A glutamine projects from a helix of cyclic pyranopterin monophosphate synthase, between a hydrophobic patch and the open edge of a β-sheet. Around it lies the target site for an 81-residue minibinder. All structures and binding effects described here are computed rather than measured, and may be mistaken.

Target sequence: MELTHFDKDGNARMVDVGHKAITDRMAVAEGFITVNETIYKRIEEGTMKKGDVLSVAQLAAIMGAKQTSQLIPLCHPLALTKVDVHCQLVPDTWQIKITAMVKTRGQTGVEMEALTAVHVGLLTIYDMCKAVDKGMVIGPIYLVEKDGGKSGHFIRREAVDRNIHR

Starting binder: MMITIRFPVNDDRDIEIILKIISKVVKEFKKPKGPITTRISSDEDGILVRIVSNEDKDLELDDSLFHFEIPGLPVKIIREN

Folding the sequences together gives this model.
Amino acid sequence: MELTHFDKDGNARMVDVGHKAITDRMAVAEGFITVNETIYKRIEEGTMKKGDVLSVAQLAAIMGAKQTSQLIPLCHPLALTKVDVHCQLVPDTWQIKITAMVKTRGQTGVEMEALTAVHVGLLTIYDMCKAVDKGMVIGPIYLVEKDGGKSGHFIRREAVDRNIHR
Amino acid sequence: MMITIRFPVNDDRDIEIILKIISKVVKEFKKPKGPITTRISSDEDGILVRIVSNEDKDLELDDSLFHFEIPGLPVKIIREN
Repeated sequence: MELTHFDKDGNARMVDVGHKAITDRMAVAEGFITVNETIYKRIEEGTMKKGDVLSVAQLAAIMGAKQTSQLIPLCHPLALTKVDVHCQLVPDTWQIKITAMVKTRGQTGVEMEALTAVHVGLLTIYDMCKAVDKGMVIGPIYLVEKDGGKSGHFIRREAVDRNIHR
Repeated sequence: MMITIRFPVNDDRDIEIILKIISKVVKEFKKPKGPITTRISSDEDGILVRIVSNEDKDLELDDSLFHFEIPGLPVKIIREN
């Protein structure tokens, strides 16, 4: 199997996509941060000192999606047509779930943009809450769905174990 | 009930303004029995914020939210039933 981000001499390079058709492409990623009861309740009630944690995280996720090529050196810059982010509270495990859907009309997929959005959103929750507890755990984070490229439709079919307590 | 807010996002200073407006709107929801959900998206026209409450019975909003403008930032806030 040939790795697409390396030339024949083993140097890193960006994949040439100039000959690929422009198509509608989408991706969905999701991920979790495990907090404690104190942080969870404060987020739920809107009483965190630094403001509305979930709104800040959602805006940060959108910024992350748009800045992916600045963070992941071999990703192409893409003009994103849609970034849709939402957060869900998971009370049985004291978790916050972020889901990001990204769309483009372009020549390469947006799975990295969706994954980056979730990573940045979860990092933002950690940053806003770390004064209360530094023991938060980010993860798992994974691709849920992608479509619109030559490689076809991907849908994650197996549940991912989100419980990280041992 | 749903509040829809549309922002044209031009630079990083707009993010701080967006957060202040979201915080102001969320504080005007009084004592909803169910959760208030915020969903934020970006499209070619800017940032769209949808704030949803499933409990209309005790919900009051200051009417000034729906006539308010920020100079240089055309923000539109719409109450939807």

That glutamine, target Gln58, hydrogen-bonds to the backbone of the binder's second strand, which pairs with the target's sheet at Val83 and Val85. The binder's first helix covers target Ser55, Val56, Leu59 and Met63. Every mutation is made in the binder, on the best design so far.

The first variant changes serine 41 to histidine and aspartate 43 to serine, both in the second strand. Ser41 rests against target Asp84, while Asp43 grazes target Thr81 and Lys82. Predicted binding is reduced, and the starting design stays. His41 reaches both Lys82 and Asp84, and Ser43 only brushes Thr81. Removing a negative charge near the lysine may contribute, though the two effects cannot be separated.

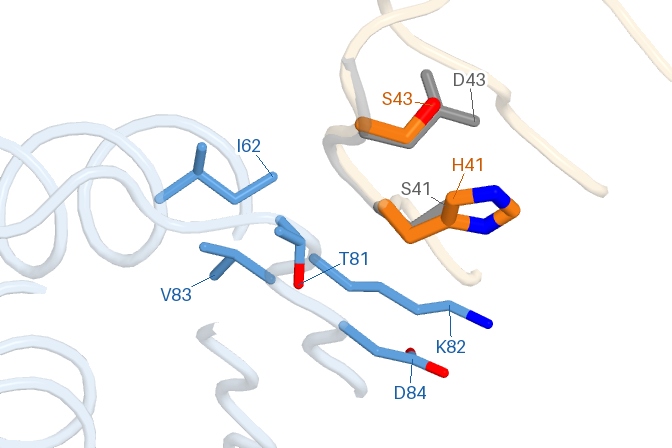
Serine 41 to histidine and aspartate 43 to serine near target Thr81, Lys82 and Asp84, with old side chains gray, new ones orange and target residues blue. The close-ups each come from a single predicted structure, whose polar contacts are dashed; the text follows the consensus of the predictions, so the two can differ.

Isoleucine 40 to glycine is paired with glutamate 44 to aspartate. Ile40 lies among target Ser55, Gln58, Leu59 and Ile62, its backbone bonded to Gln58 and Val85; the binder's Glu44, in a loop, touches target Thr81. The variant ranks far worse and cannot be placed reliably on the target. Glycine removes a hydrophobic side chain and favors strands poorly, making it the likelier cause.

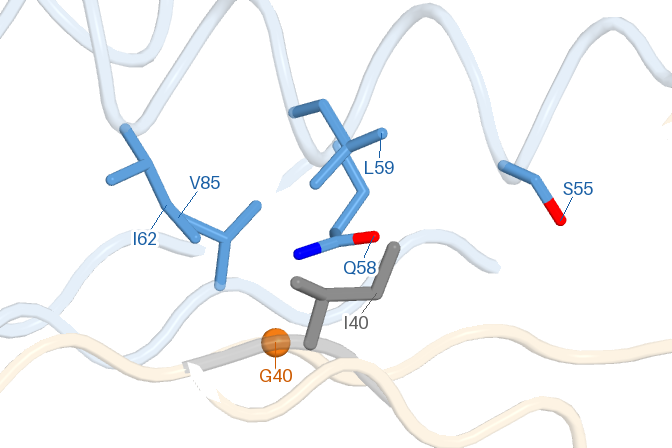
Isoleucine 40 to glycine among target Ser55, Gln58, Leu59, Ile62 and Val85.

In the first helix, leucine 19 to alanine comes with lysine 30 to arginine. Leu19 sits against target Val56 and Leu59, whereas Lys30 has no lasting partner. Predicted affinity rises, and both mutations are carried forward. Ala19 makes only light contact. Arg30 forms a salt bridge with target Asp52, bonds to the backbone of target Glu44 and lies along Glu45 and Gly46. Binder Ser23 and Val26 now engage Asp52 too, and binder Thr38 adds a hydrogen bond to Gln58. The smaller alanine may let the helix settle, or the arginine may draw it in.

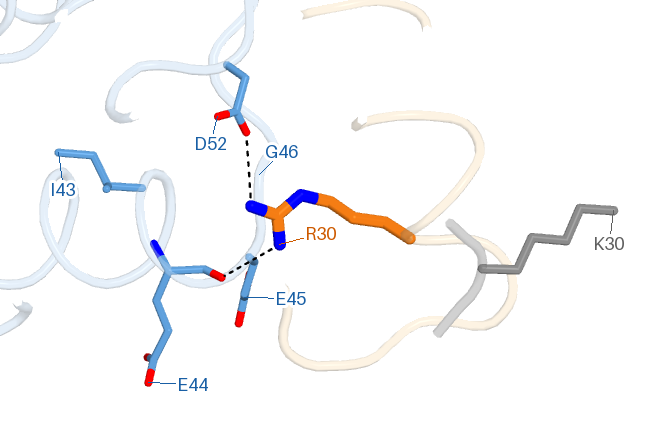
Lysine 30 to arginine near target Glu44, Glu45, Gly46 and Asp52, with the old binder superimposed on the new pose.

Another variant combines aspartate 12 to tyrosine with serine 42 to aspartate. Asp12, in a loop, hydrogen-bonds to target Gln67. Ser42, in the second strand, touches target Ile62, bonds to Lys66 and pairs its backbone with Val83. Predicted binding is essentially unchanged, and neither mutation is kept. Tyr12 lies against target Met63 and Lys66, while Asp42 preserves the pairing and forms a salt bridge with Lys66. The new interactions may simply be worth about as much as the old.

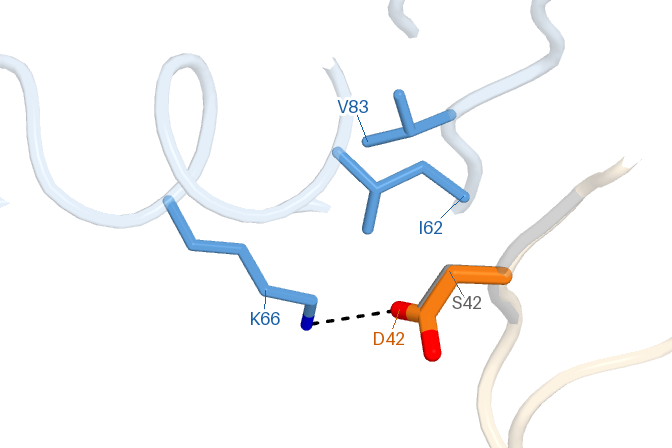
Serine 42 to aspartate beside target Ile62, Lys66 and Val83.

Isoleucine 40 to threonine and serine 42 to proline alter the residues whose backbones pair with target Val85 and Val83. The calculation strongly disfavors the combination and yields no dependable complex. Proline lacks the amide hydrogen used in strand pairing, and threonine is smaller and more polar than isoleucine, so either could be responsible.

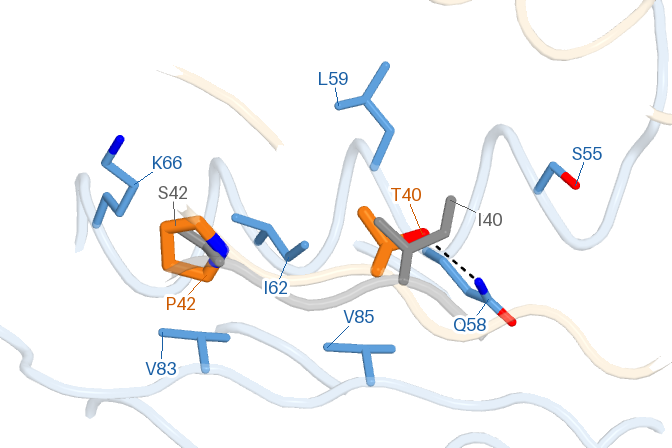
Isoleucine 40 to threonine and serine 42 to proline opposite target Gln58, Ile62, Lys66, Val83 and Val85.

Next come valine 26 to leucine, in the first helix, and valine 52 to serine, in the third strand. Val26 touches target Asp52; the binder's Val52 has no consistent target contact. The variant ranks about level with the best design so far and is set aside. Leu26 still meets Asp52 and Ser52 remains unengaged, although binder Thr38 loses a hydrogen bond to target Ser55. Position 26 appears to have room for a larger side chain.

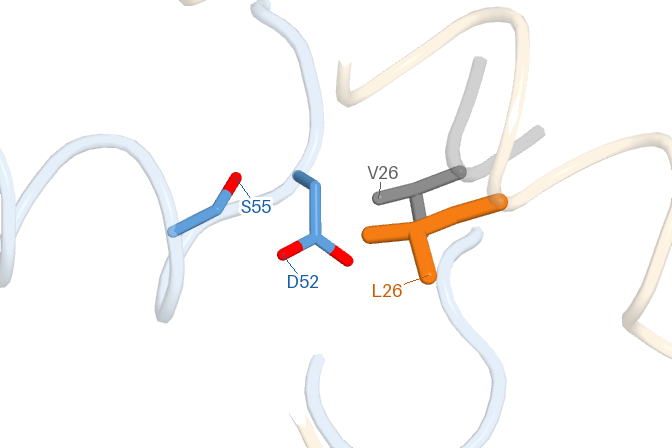
Valine 26 to leucine beside target Asp52 and Ser55.

Arginine 39 to leucine and isoleucine 40 to glutamate change neighbors in the second strand. Arg39 forms a salt bridge with target Asp84 and leans on His86, while Ile40 faces the target helix. The variant underperforms in silico, and its pose shifts. Leu39 takes over the contacts with target Gln58, Ile62 and Val85, while Glu40 lands by target Lys82, forming a salt bridge but approaching the like charge of Asp84. The strand seems to slip by one residue to keep a hydrophobic side chain against the helix, at the expense of hydrogen bonds from binder Arg30 and Thr38.

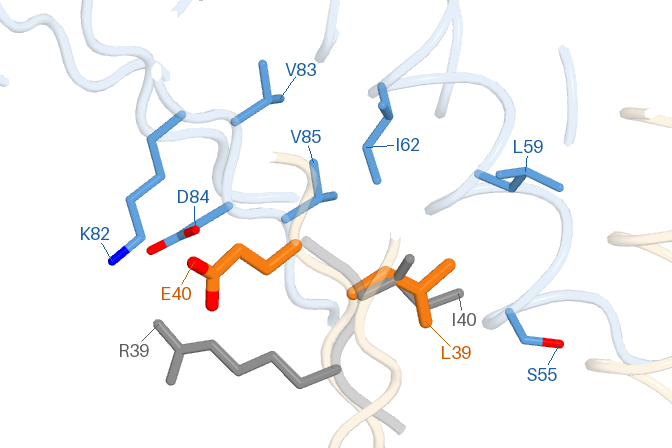
Arginine 39 to leucine and isoleucine 40 to glutamate with target Leu59, Ile62, Lys82, Asp84 and Val85.

Isoleucine 18 to methionine is tried with serine 42 to aspartate. Ile18, in the first helix, contacts target Leu59, and Ser42 bonds to target Lys66. Predicted affinity holds about steady, so neither is adopted. Met18 only skims Leu59, and Asp42 again forms its salt bridge. Both effects may be small, or they may cancel.

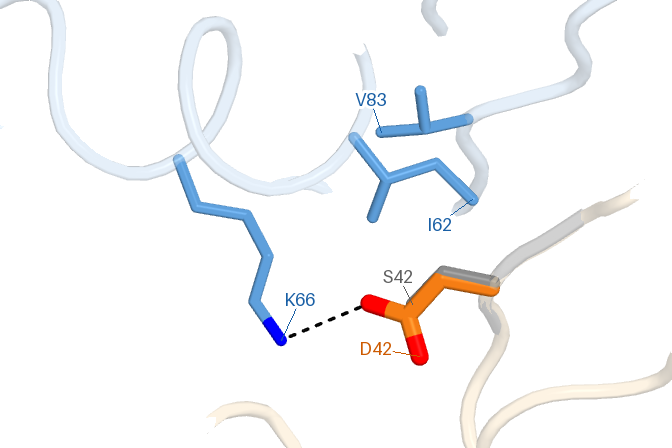
Serine 42 to aspartate facing target Ile62, Lys66 and Val83.

Serine 42 to aspartate also appears with arginine 30 to methionine. Ser42 has its bond to target Lys66, and Arg30 spans target Asp52 and the stretch from Glu44 to Gly46. The calculation shows no clear preference, and the best design so far stands. Met30 has no stable target contact, but Asp42 and binder Asp12 form salt bridges with Lys66, as binder Arg50 does with target Asp84. Either these compensate, or Arg30 matters less than its many contacts suggest.

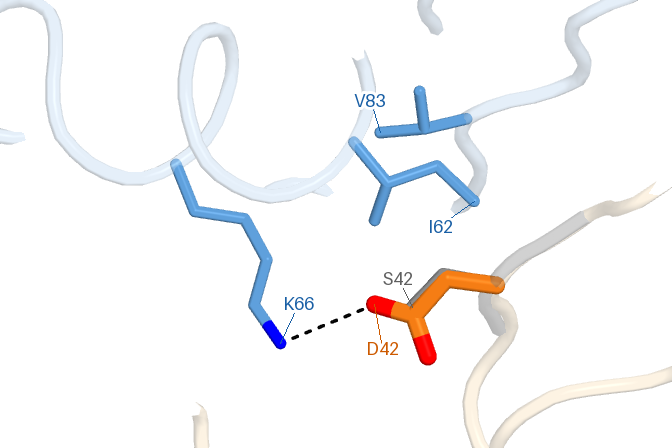
Serine 42 to aspartate with target Ile62, Lys66 and Val83 alongside.

Aspartate 12 to phenylalanine accompanies isoleucine 40 to leucine. Asp12 bonds to target Gln67, and Ile40 sits against target Ser55, Gln58 and Ile62. Predicted binding is improved, making this the best design so far. Phe12 covers target Met63 and Lys66, while Leu40 rests on Gln58 and Leu59 with its backbone bonds intact. An aromatic ring plausibly suits methionine and the hydrocarbon stem of lysine. Yet tyrosine made the same contacts in a variant with no net gain, so the leucine's fit may matter as much or more.

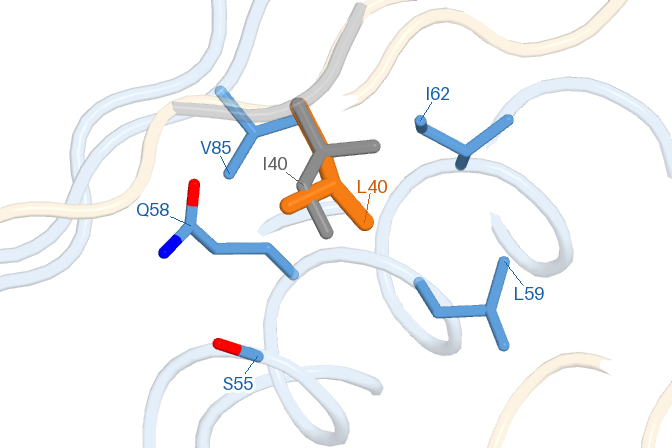
Isoleucine 40 to leucine among target Ser55, Gln58, Leu59, Ile62 and Val85.

On this background, threonine 37 to aspartate joins leucine 40 to methionine in the second strand. Thr37 has no regular partner, and Leu40 contacts target Gln58 and Leu59. Predicted affinity falls. Asp37 gains a hydrogen bond to target His86 and Met40 also reaches target Ser55, but binder Thr38 loses its bond to that serine. The longer, more flexible methionine may disturb this polar contact.

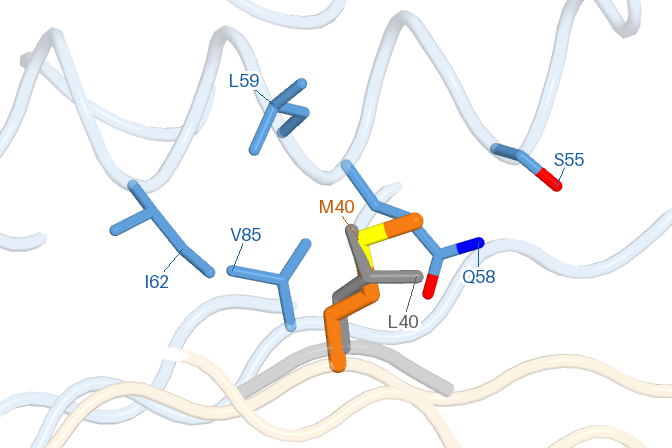
Leucine 40 to methionine among target Ser55, Gln58, Leu59, Ile62 and Val85.

Isoleucine 15 to alanine and serine 23 to glutamate both lie in the first helix. Ile15 covers target Leu59 and Met63; Ser23 nestles against target Gly51 and bonds to the backbone of Asp52. Predicted binding is greatly reduced, with no trustworthy placement of the binder. Alanine probably leaves the hydrophobic patch poorly covered, while glutamate may crowd a close approach to the target backbone.

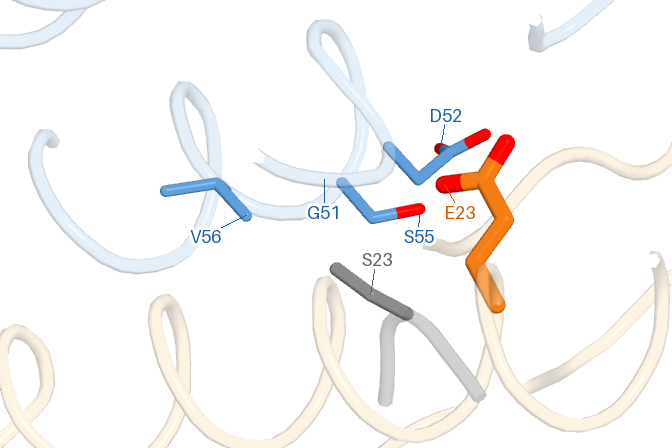
Serine 23 to glutamate near target Gly51, Asp52, Ser55 and Val56, with the variant superimposed on the earlier design's pose.

Serine 23 to glutamate is then combined with leucine 40 to methionine, replacing the serine at target Gly51 and Asp52 and the leucine at target Gln58 and Leu59. This variant ranks worse. Glu23 hardly reaches its neighbors and lacks the serine's hydrogen bond. Met40 keeps the pairing with target Val85 but not the backbone bond to Gln58, and binder Thr38 again lets go of target Ser55. Because a complex is still modelled with Glu23, losing Ile15 probably contributed to the previous, larger drop.

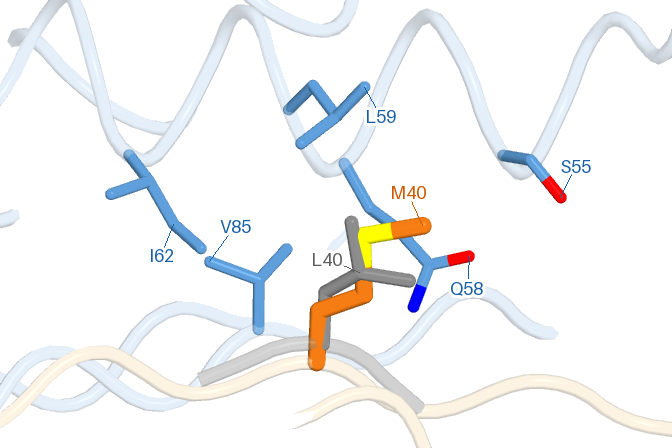
Leucine 40 to methionine facing target Ser55, Gln58, Leu59 and Val85.

Phenylalanine 12 to glutamate is paired with threonine 38 to glutamine. Phe12 lies on target Met63 and Lys66, and Thr38, in the second strand, hydrogen-bonds to target Ser55 and Gln58. The pair is disfavored by the calculation. Glu12 retains only the Met63 contact, and the Gln38 side chain bonds to target Asp52 and Ser55, leaving just its backbone attached to Gln58. Lost aromatic packing, rearranged hydrogen bonds or both could explain the decline.

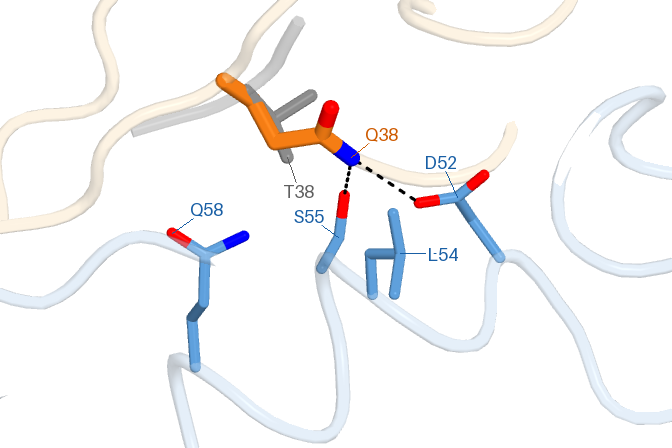
Threonine 38 to glutamine near target Asp52, Leu54, Ser55 and Gln58.

Serine 41 to alanine comes with glutamate 44 to arginine. Ser41 touches target Asp84, and the binder's Glu44 now only grazes target Thr81. Predicted binding is about the same, and the mutations are not retained. Both new residues reproduce the old contacts, suggesting that neither the hydroxyl at 41 nor the charge at 44 contributes much.

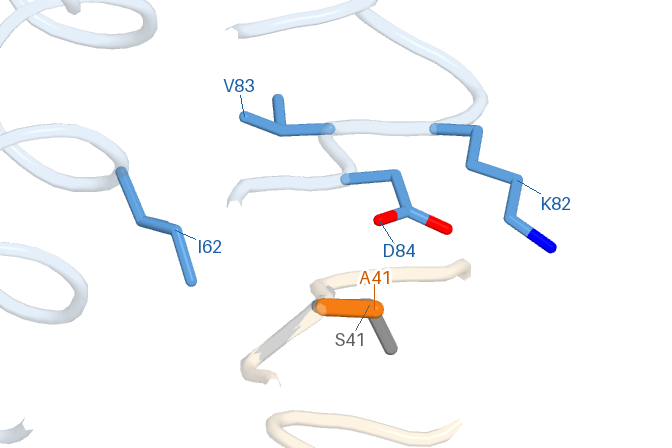
Serine 41 to alanine beside target Lys82, Val83 and Asp84.

Arginine 39 to lysine and leucine 40 to arginine replace, respectively, the partner of target Asp84 and His86 and the partner of target Gln58 and Leu59. Predicted affinity falls sharply, and the binder's position becomes uncertain. Lysine conserves the charge at 39, so the likelier cause is a long, charged arginine directed into a largely hydrophobic space.

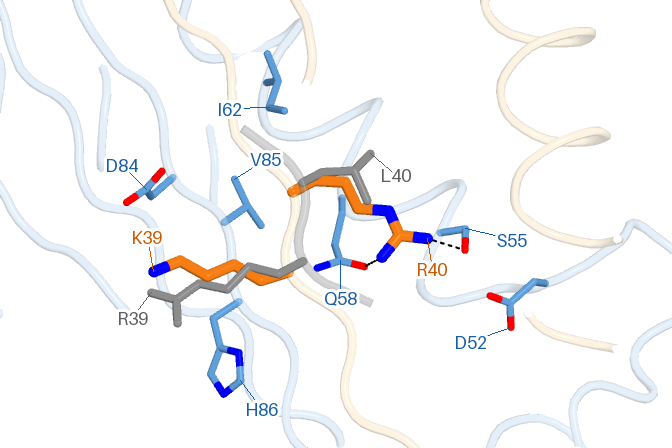
Arginine 39 to lysine and leucine 40 to arginine near target Ser55, Gln58, Ile62, Asp84 and His86.

The best design overall carries aspartate 12 to phenylalanine, leucine 19 to alanine, lysine 30 to arginine and isoleucine 40 to leucine. It far outperforms the starting design in silico, and its interface is predicted with confidence.

Final binder: MMITIRFPVNDFRDIEIIAKIISKVVKEFRKPKGPITTRLSSDEDGILVRIVSNEDKDLELDDSLFHFEIPGLPVKIIREN

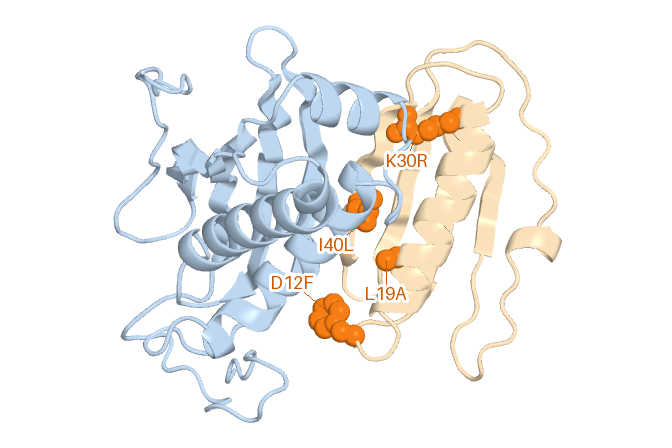
The whole final complex, with the target pale blue, the binder pale orange and side chains that differ from the start as orange spheres.

The predictions favor a binder that extends the target's sheet, pairing positions 40 and 42 with target Val85 and Val83, while threonine at 38 bonds to target Gln58 and Ser55. Position 40 is best served by a branched hydrophobic side chain, leucine or isoleucine, with arginine at 39 facing target Asp84. Over target Leu59 and Met63, the favored design places isoleucine at 15 and phenylalanine at 12. Its helix has small residues at 19 and 23 and arginine at 30 near target Asp52, though that arginine may be replaceable. Positions 18, 26, 41 and 44 appear to tolerate some change, and 42 accepts serine or aspartate.

Since the mutations come in pairs, individual liabilities are inferred. The calculations argue most strongly against glycine, polar or charged residues at 40, proline at 42 and a shortened side chain at 15, and less severely against methionine at 40 and glutamate at 23.